# Tuning a minibinder against an actinomycete tautomerase

The target was a tautomerase from Actinomycetes, possibly a single domain of the full protein.

Target sequence: MPTTKVETPLSDPLFEREVAKRLSFWWRQEGADLNHVLTRFADLPGHRVFSGPFPLGGAPGDDLATNLFAIVTCVVSHERDAAFRRRYALAVRAALGTRIPVDRIFVSFEPTDPADHFTPGTAWAEPSEETL

Starting binder, 89 residues: SRRRRLREMKRKYKEIEKYLKLSEKYVEEEGVDDKDYREMKMAFDYLFPEDFDPDNPNEQQMSDAEDLYNLILWFIKNNPKLRDFIERQ

In silico complex, binder last:
């Protein structure tokens, strides 16, 4: 189950809906079922994130709109190769880049084993040898 | 221009409706369970509820129409039986 975790001080439900739609449709064209694609947003105050010794969101009192950023973690199957991951990172950047400067969008990947994912509608019993 | 974007959105919206009608007919006549149709119908109903006015879409609705249209084109490309059915209509 591919999961994209977006941490940002930006909180805008319409923007979040648009990003989730774009990423979900991207995954569907790559063969994932729409209900198996998760996109979640979490608040991350800029004074708690540092690039080197510097707060990424600027000093307290700085204008939020001029210091927007996103820390993005993409949980994807380890079977997806580097070319796939680059294409998805570009899709993530394009979706978030409508509101967040592209040079302030940080994307990383956490490879996972699909067999370790337990989702609604998946049998939670041990997999049979026929399904492996 | 916005007027050109509106004309393109209306065309794409009409093509989505046409796809859904033809896919429904395909499912019924061929007796198939088509997950692609079910997902696209659910997405369409969510993005364009019954009170949607295609003559006065907001920017979000114009984006939604473009994105759903492109996804549907992908599905037609990747389903030769449905594509052949559509062409015979």
């Amino acid at each position: 189950m591919p999961t994209t975790k977006v941490e940002t001080p930006l909180s805008d439900p319409l923007f979040e809906r648009e990003v989730a739609k774009r990423l979900s449709f991207w995954w569907r064209q790559e063969g994932a079922d729409l209900n198996h694609v998760l996109t979640r947003f979490a608040d991350l105050p800029g004074h708690r994130v540092f690039s080197g010794p510097f707060p990424l969101g600027g000093a307290p009192g700085d204008d939020l709109a001029t210091n927007l950023f996103a820390i993005v973690t993409c949980v994807v199957s380890h079977e997806r190769d580097a070319a796939f991951r680059r294409r998805y990172a570009l899709a993530v950047r394009a979706a978030l880049g409508t509101r967040i400067p592209v040079d302030r969008i940080f994307v990383s990947f956490e490879p996972t084993d699909p067999a370790d994912h337990f989702t609604p509608g998946t049998a939670w019993a041990e997999p049979s040898e026929e399904t492996l | 221009s916005r007027r050109r974007r509106l004309r393109e959105m209306k065309r794409k919206y009409k093509e989505i409706e046409k796809y859904l009608k033809l896919s429904e007919k395909y499912v019924e006549e061929e007796g198939v369970d088509d997950k692609d149709y079910r997902e696209m119908k659910m997405a369409f109903d969510y993005l364009f509820p019954e009170d949607f006015d295609p003559d006065n879409p907001n920017e979000q609705q114009m984006s939604d129409a473009e994105d759903l249209y492109n996804l549907i084109l992908w599905f037609i490309k990747n389903n030769p039986k449905l594509r052949d059915f559509i062409e015979r209509q």

The site was mostly helical. There the target presented basic Arg17, Lys21, Arg22 and Arg28 alongside Leu14, Glu18, Phe25 and Gln29, with Asp33 and Leu34 in a neighboring loop. The binder faced it with helices 2 and 3.

Each round made one or more swaps in the incumbent, the best binder so far. Every gain, loss and tie below, like every structure, was computed rather than measured.

## Round 1: K35Q+L71F+E87R

K35Q+L71F+E87R ranked lower than the starting design. Binder Lys35 had formed a salt bridge with target Asp33, Leu71 had rested against target Phe25 and Gln29, and Glu87 had no lasting partner. The variant could not be placed reliably, so the loss could not be traced to one swap.

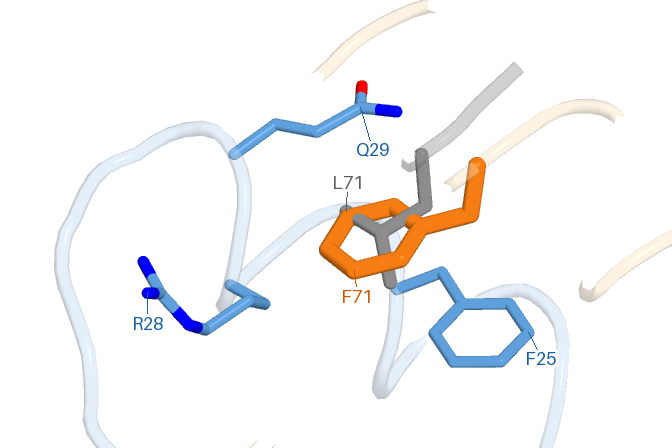
L71F near target Phe25, Arg28 and Gln29, with the old side chain gray, the new one orange and target residues blue. The close-ups each come from a single predicted structure, whose polar contacts are dashed; some don't hold up in repeat predictions, and the text doesn't count them.

## Round 2: M62L

M62L was level with the incumbent by the score and was not kept. Neither side chain at this helix 3 position engaged the target steadily, although binder Tyr46 picked up a contact with target Arg17.

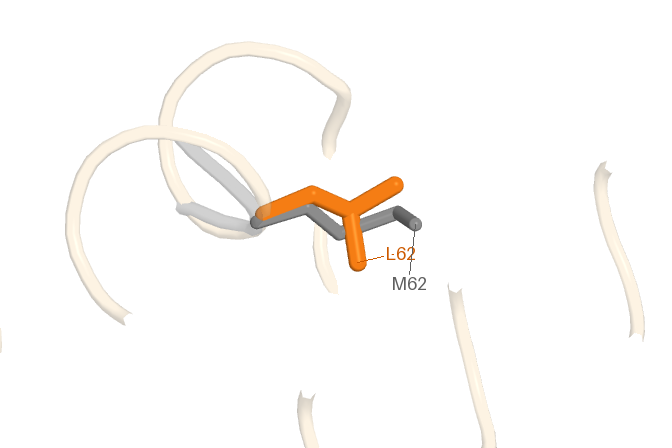
M62L, with no target residue near enough to draw.

## Round 3: L47F

L47F was predicted to stabilize the complex and became the incumbent. On binder helix 2, leucine had only grazed target Arg17 and Phe25, whereas phenylalanine lay against both and against Lys21. The larger ring probably filled space between the target's aromatic ring and the hydrocarbon stems of its basic residues. Elsewhere, binder Tyr46 gained contact with target Arg17, while binder Leu68 eased off Phe25.

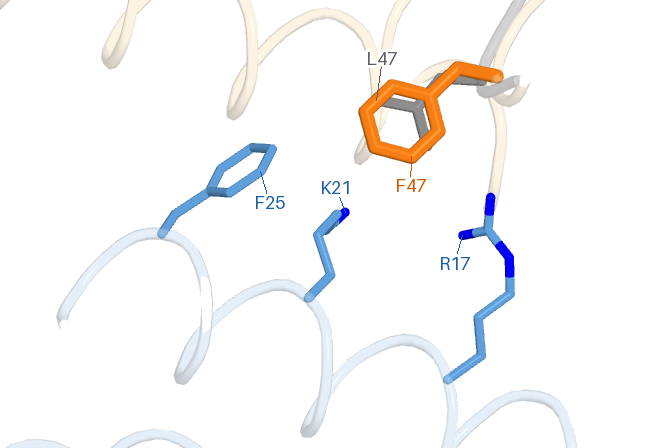
L47F beside target Arg17, Lys21 and Phe25.

## Round 4: D64L

With D64L, the design was predicted to bind far more weakly. Asp64, on binder helix 3, had made salt bridges to target Arg17 and Lys21, and the variant had no dependable binding mode. Leucine cannot pair with those charges, which likely outweighed any relief of repulsion from target Glu18.

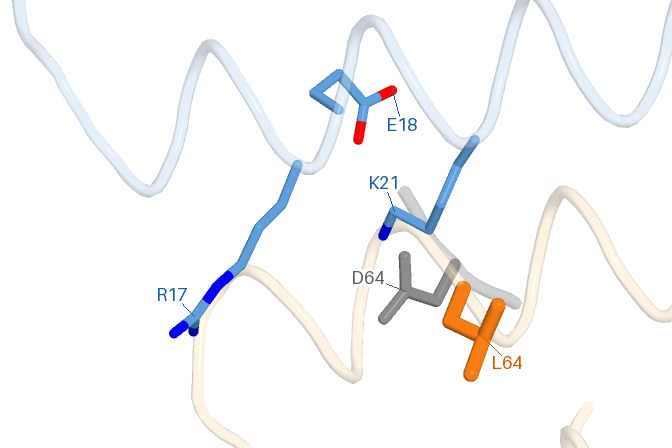
D64L beside target Arg17, Glu18 and Lys21.

## Round 5: L68K

L68K ranked far lower. Binder Leu68 had only brushed target Phe25, yet the variant gave no trustworthy pose. So light a contact does not explain the drop, though an added positive charge may have suited this basic surface poorly.

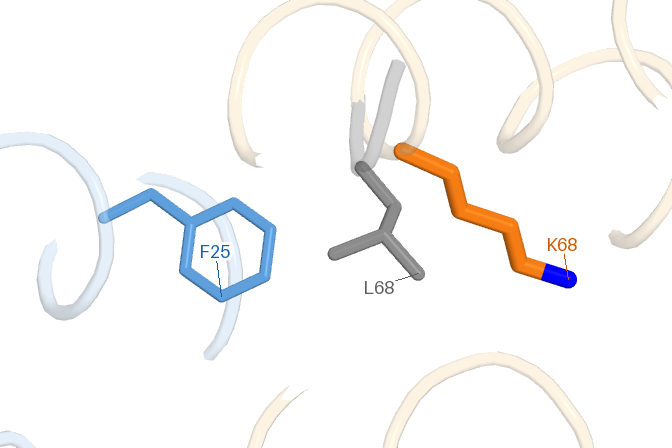
L68K near target Phe25, with the variant overlaid on the earlier pose.

## Round 6: E39D

E39D was superior by the score and was carried forward. On binder helix 2, aspartate kept the salt bridge to target Arg28 and the packing against Leu34. It gave up a hydrogen bond to the Leu34 backbone but no longer sat near the negative charge of target Asp33, possibly a useful trade in this design.

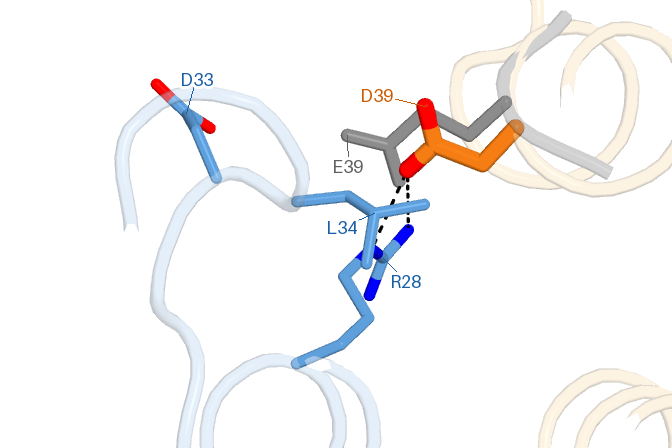
E39D beside target Arg28, Asp33 and Leu34.

## Round 7: L71V

L71V was predicted to destabilize the complex. From binder helix 3, leucine had reached target Phe25 and Gln29, while valine reached only Phe25. The shorter side chain apparently covered too little of this patch.

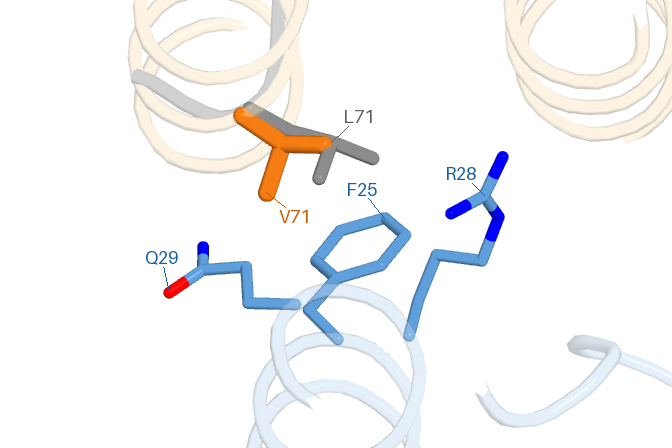
L71V near target Phe25, Arg28 and Gln29.

## Round 8: V32I

The conservative swap V32I ranked lower. This binder loop position had no regular contact with the target before or after. Binder Asp39 did end up near target Asp33, so repulsion was a possible, indirect cause.

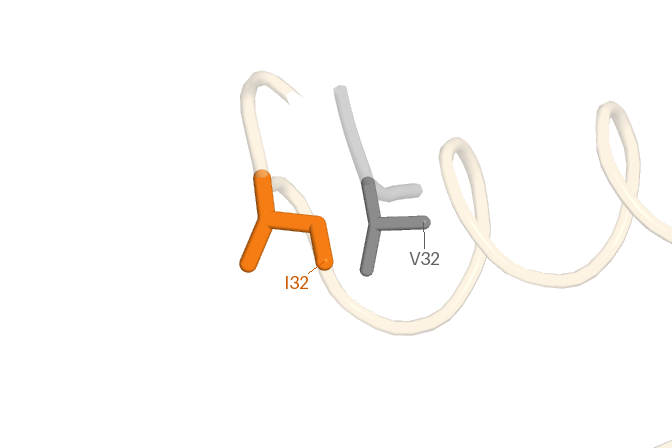
V32I, with no target residue within drawing range.

## Round 9: K35R+S63F+D64P

K35R+S63F+D64P was far inferior by the score, and its placement was uncertain. Binder Lys35 had paired with target Asp33, Ser63 had hydrogen-bonded to target Glu18 and Lys21, and Asp64 had bridged target Arg17 and Lys21. Removing the helix 3 polar groups could have hurt, as could putting proline in a helix, but the effects were not separated.

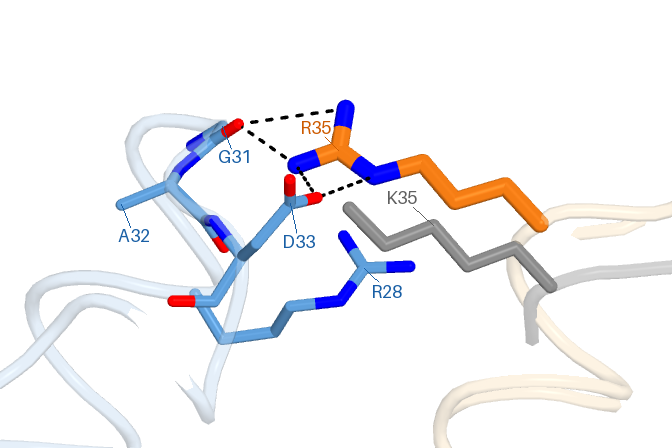
K35R near target Arg28, Gly31, Ala32 and Asp33.

## Round 10: L6K+A43V+P57M

Tighter binding was predicted for L6K+A43V+P57M, and all three swaps entered the incumbent. On binder helix 2, Val43 reached target Phe25, where alanine had made no lasting contact. Binder positions 6 (helix 1) and 57 (a loop) stayed off the interface. Binder Lys35 stopped packing against target Asp33 but kept the salt bridge, and binder Phe47 lost target Arg17. The new hydrophobic contact was a plausible source of the gain, although A43V was not tested alone.

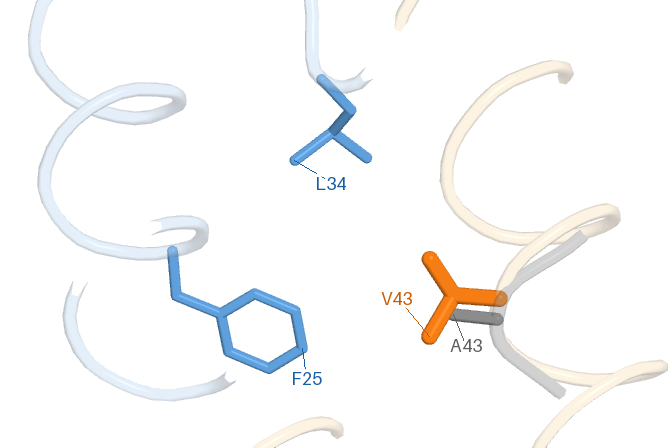
A43V beside target Phe25 and Leu34.

## Round 11: K35R+V43I+L68W

K35R+V43I+L68W was predicted to destabilize the complex severely. Binder Arg35 preserved the salt bridge to target Asp33. Binder Trp68 now pressed on target Phe25, while Ile43 met target Leu34 instead of that ring, and binder Phe47 exchanged Phe25 for Arg17. The added bulk may have disrupted the fit around Phe25.

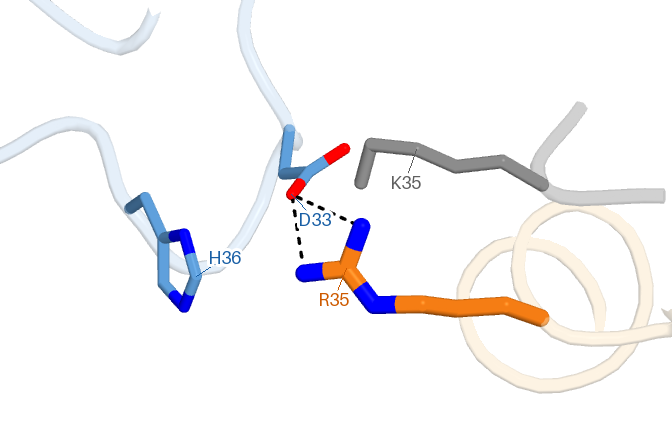
K35R near target Asp33 and His36, with the old binder overlaid on the new pose.

## Round 12: D39E

The reversal D39E left the ranking essentially unchanged, so the binder kept Asp39. Glutamate held on to target Arg28 and Leu34, and restored both the backbone hydrogen bond and the closeness to target Asp33. Aspartate's advantage in round 6 therefore seemed to depend on the surrounding design.

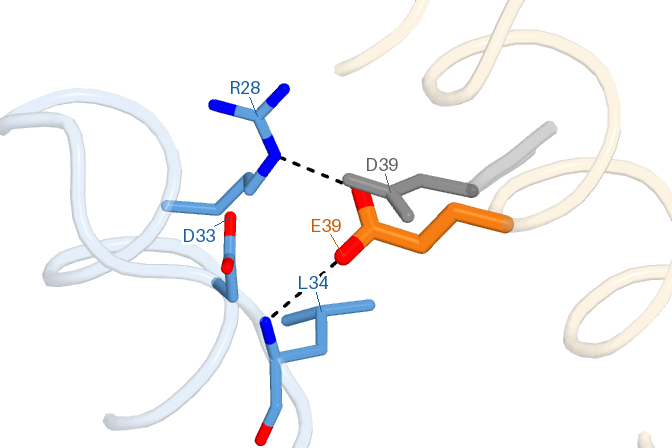
D39E beside target Arg28, Asp33 and Leu34.

## Round 13: D67Q

Much weaker binding was predicted for D67Q. On binder helix 3, glutamine still lay against target Lys21 and Phe25, and it replaced a like-charge approach to Glu18 with a hydrogen bond. However, the salt bridge to Lys21 was gone, suggesting that this pairing mattered much more than the nearby repulsion.

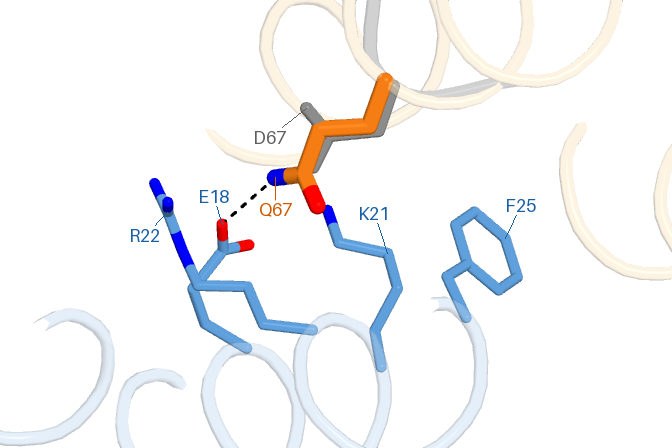
D67Q among target Glu18, Lys21, Arg22 and Phe25.

## Round 14: D39S+V43Y+F75Q

D39S+V43Y+F75Q ranked far below the incumbent. Binder Ser39 lost the salt bridge to target Arg28 and scarcely reached Leu34, and binder Gln75 only skimmed Arg28, where phenylalanine had packed. Binder Tyr43 spanned target Phe25 and Leu34. New contacts from binder Phe47 to target Arg17, and from binder Leu71 and Trp74 to Arg28, apparently could not compensate.

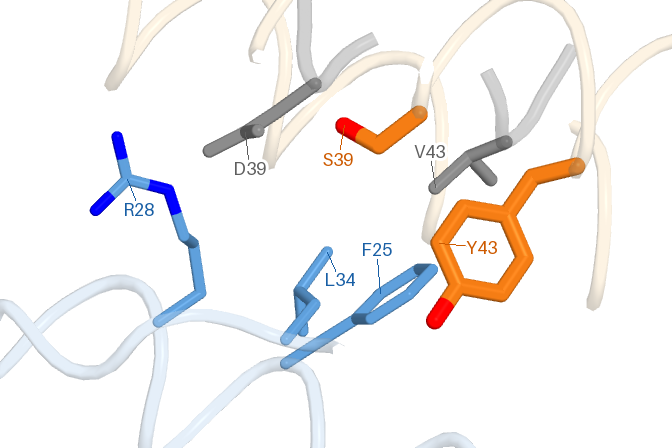
V43Y and D39S near target Phe25, Arg28 and Leu34.

## Round 15: D36N+F47V+L68Y

By the score, D36N+F47V+L68Y was greatly inferior. At binder position 36, a salt bridge to target Arg28 became a hydrogen bond. Binder Val47 lost the packing against target Lys21 and Phe25 and merely grazed Arg17, while binder Tyr68, like leucine, hardly met Phe25. Binder Asp39 also slipped off target Leu34. Poorer charge pairing and poorer packing may both have contributed.

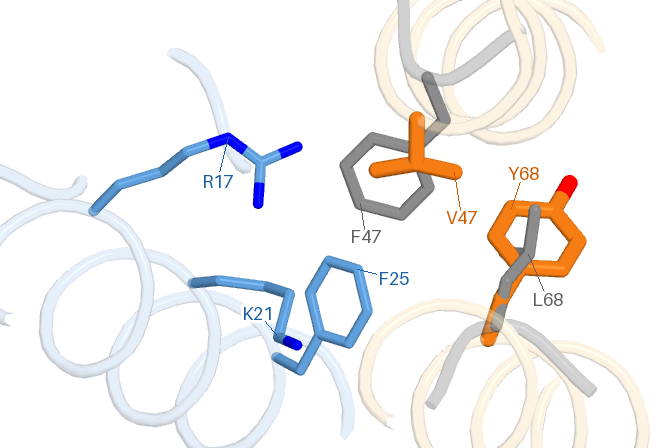
F47V and L68Y near target Arg17, Lys21 and Phe25.

## Round 16: L71F

L71F alone ranked about even and was not adopted. Binder Phe71 kept target Phe25 and Gln29 and added Arg28, without evident benefit. This suggested that the round 1 loss involved the other swaps, although the background had since changed.

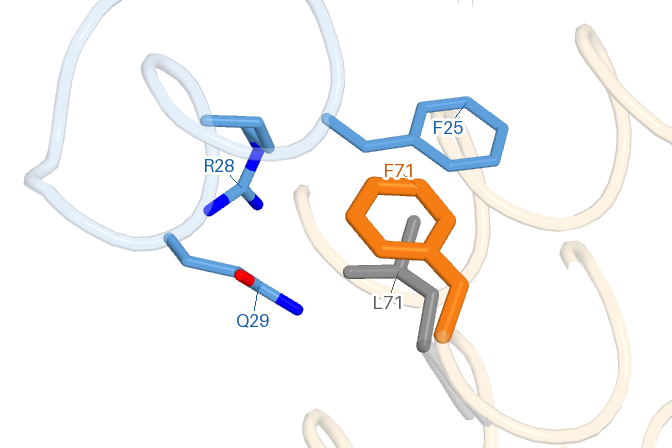
L71F beside target Phe25, Arg28 and Gln29.

## Round 17: V43R+Y46E+D64E

A large destabilization was predicted for V43R+Y46E+D64E. Binder Val43 had covered target Phe25, Tyr46 had hydrogen-bonded to target Arg17, and Asp64 had paired with target Arg17 and Lys21. No reliable arrangement emerged to show what replaced these contacts. Putting arginine into a hydrophobic contact was one possible culprit.

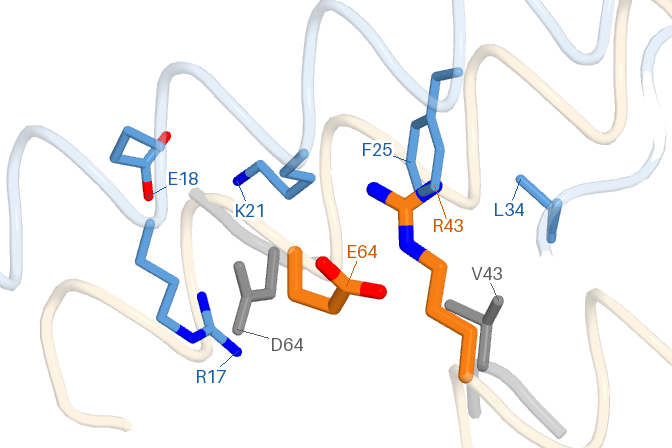
D64E and V43R overlaid on the earlier pose, near target Arg17, Glu18, Lys21, Phe25 and Leu34.

## Round 18: F47L

The F47L revertant was predicted to bind more weakly. Binder Phe47 had sat against target Lys21 and Phe25, whereas leucine made only glancing contact with these and Arg17. This agreed with round 3, where the ring's reach also appeared to help.

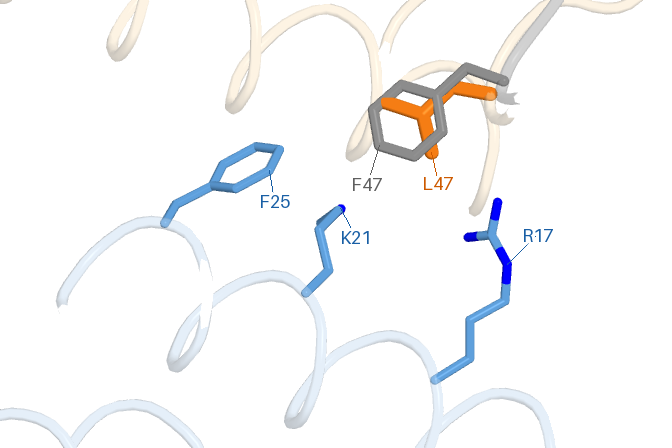
F47L beside target Arg17, Lys21 and Phe25.

## The final design and what the target wants

The best design came from round 10. It carried L6K+E39D+A43V+L47F+P57M, ranked far higher than the start and had a confidently predicted interface.

Final sequence: SRRRRKREMKRKYKEIEKYLKLSEKYVEEEGVDDKDYRDMKMVFDYFFPEDFDPDNMNEQQMSDAEDLYNLILWFIKNNPKLRDFIERQ

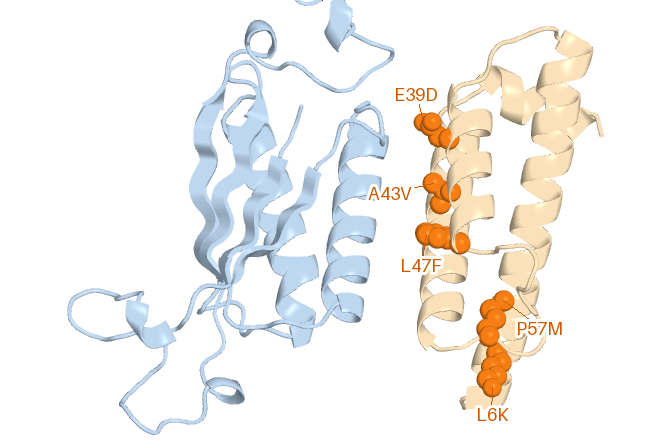
The final complex, with the target pale blue, the binder pale orange and side chains changed from the start as orange spheres.

The predictions favored acidic binder residues opposite the target's basic ones: Asp64 facing Arg17 and Lys21, Asp67 facing Lys21, and Asp36 plus an acid at 39 facing Arg28. Single swaps supported this most clearly at 64 and 67. Binder Lys35, Tyr46 and Ser63 supplied further polar contacts.

They also favored well-fitted hydrophobic cover for target Phe25, from binder Phe47, Val43 and either leucine or phenylalanine at 71. Next to these, binder Trp74 and Phe75 lay against target Gln29 and Arg28, respectively.

They disfavored neutralizing binder positions 64 or 67, shrinking 47 or 71, and placing lysine at 68. Larger residues at 43 or 68 also fared badly, though these were tried only alongside other swaps.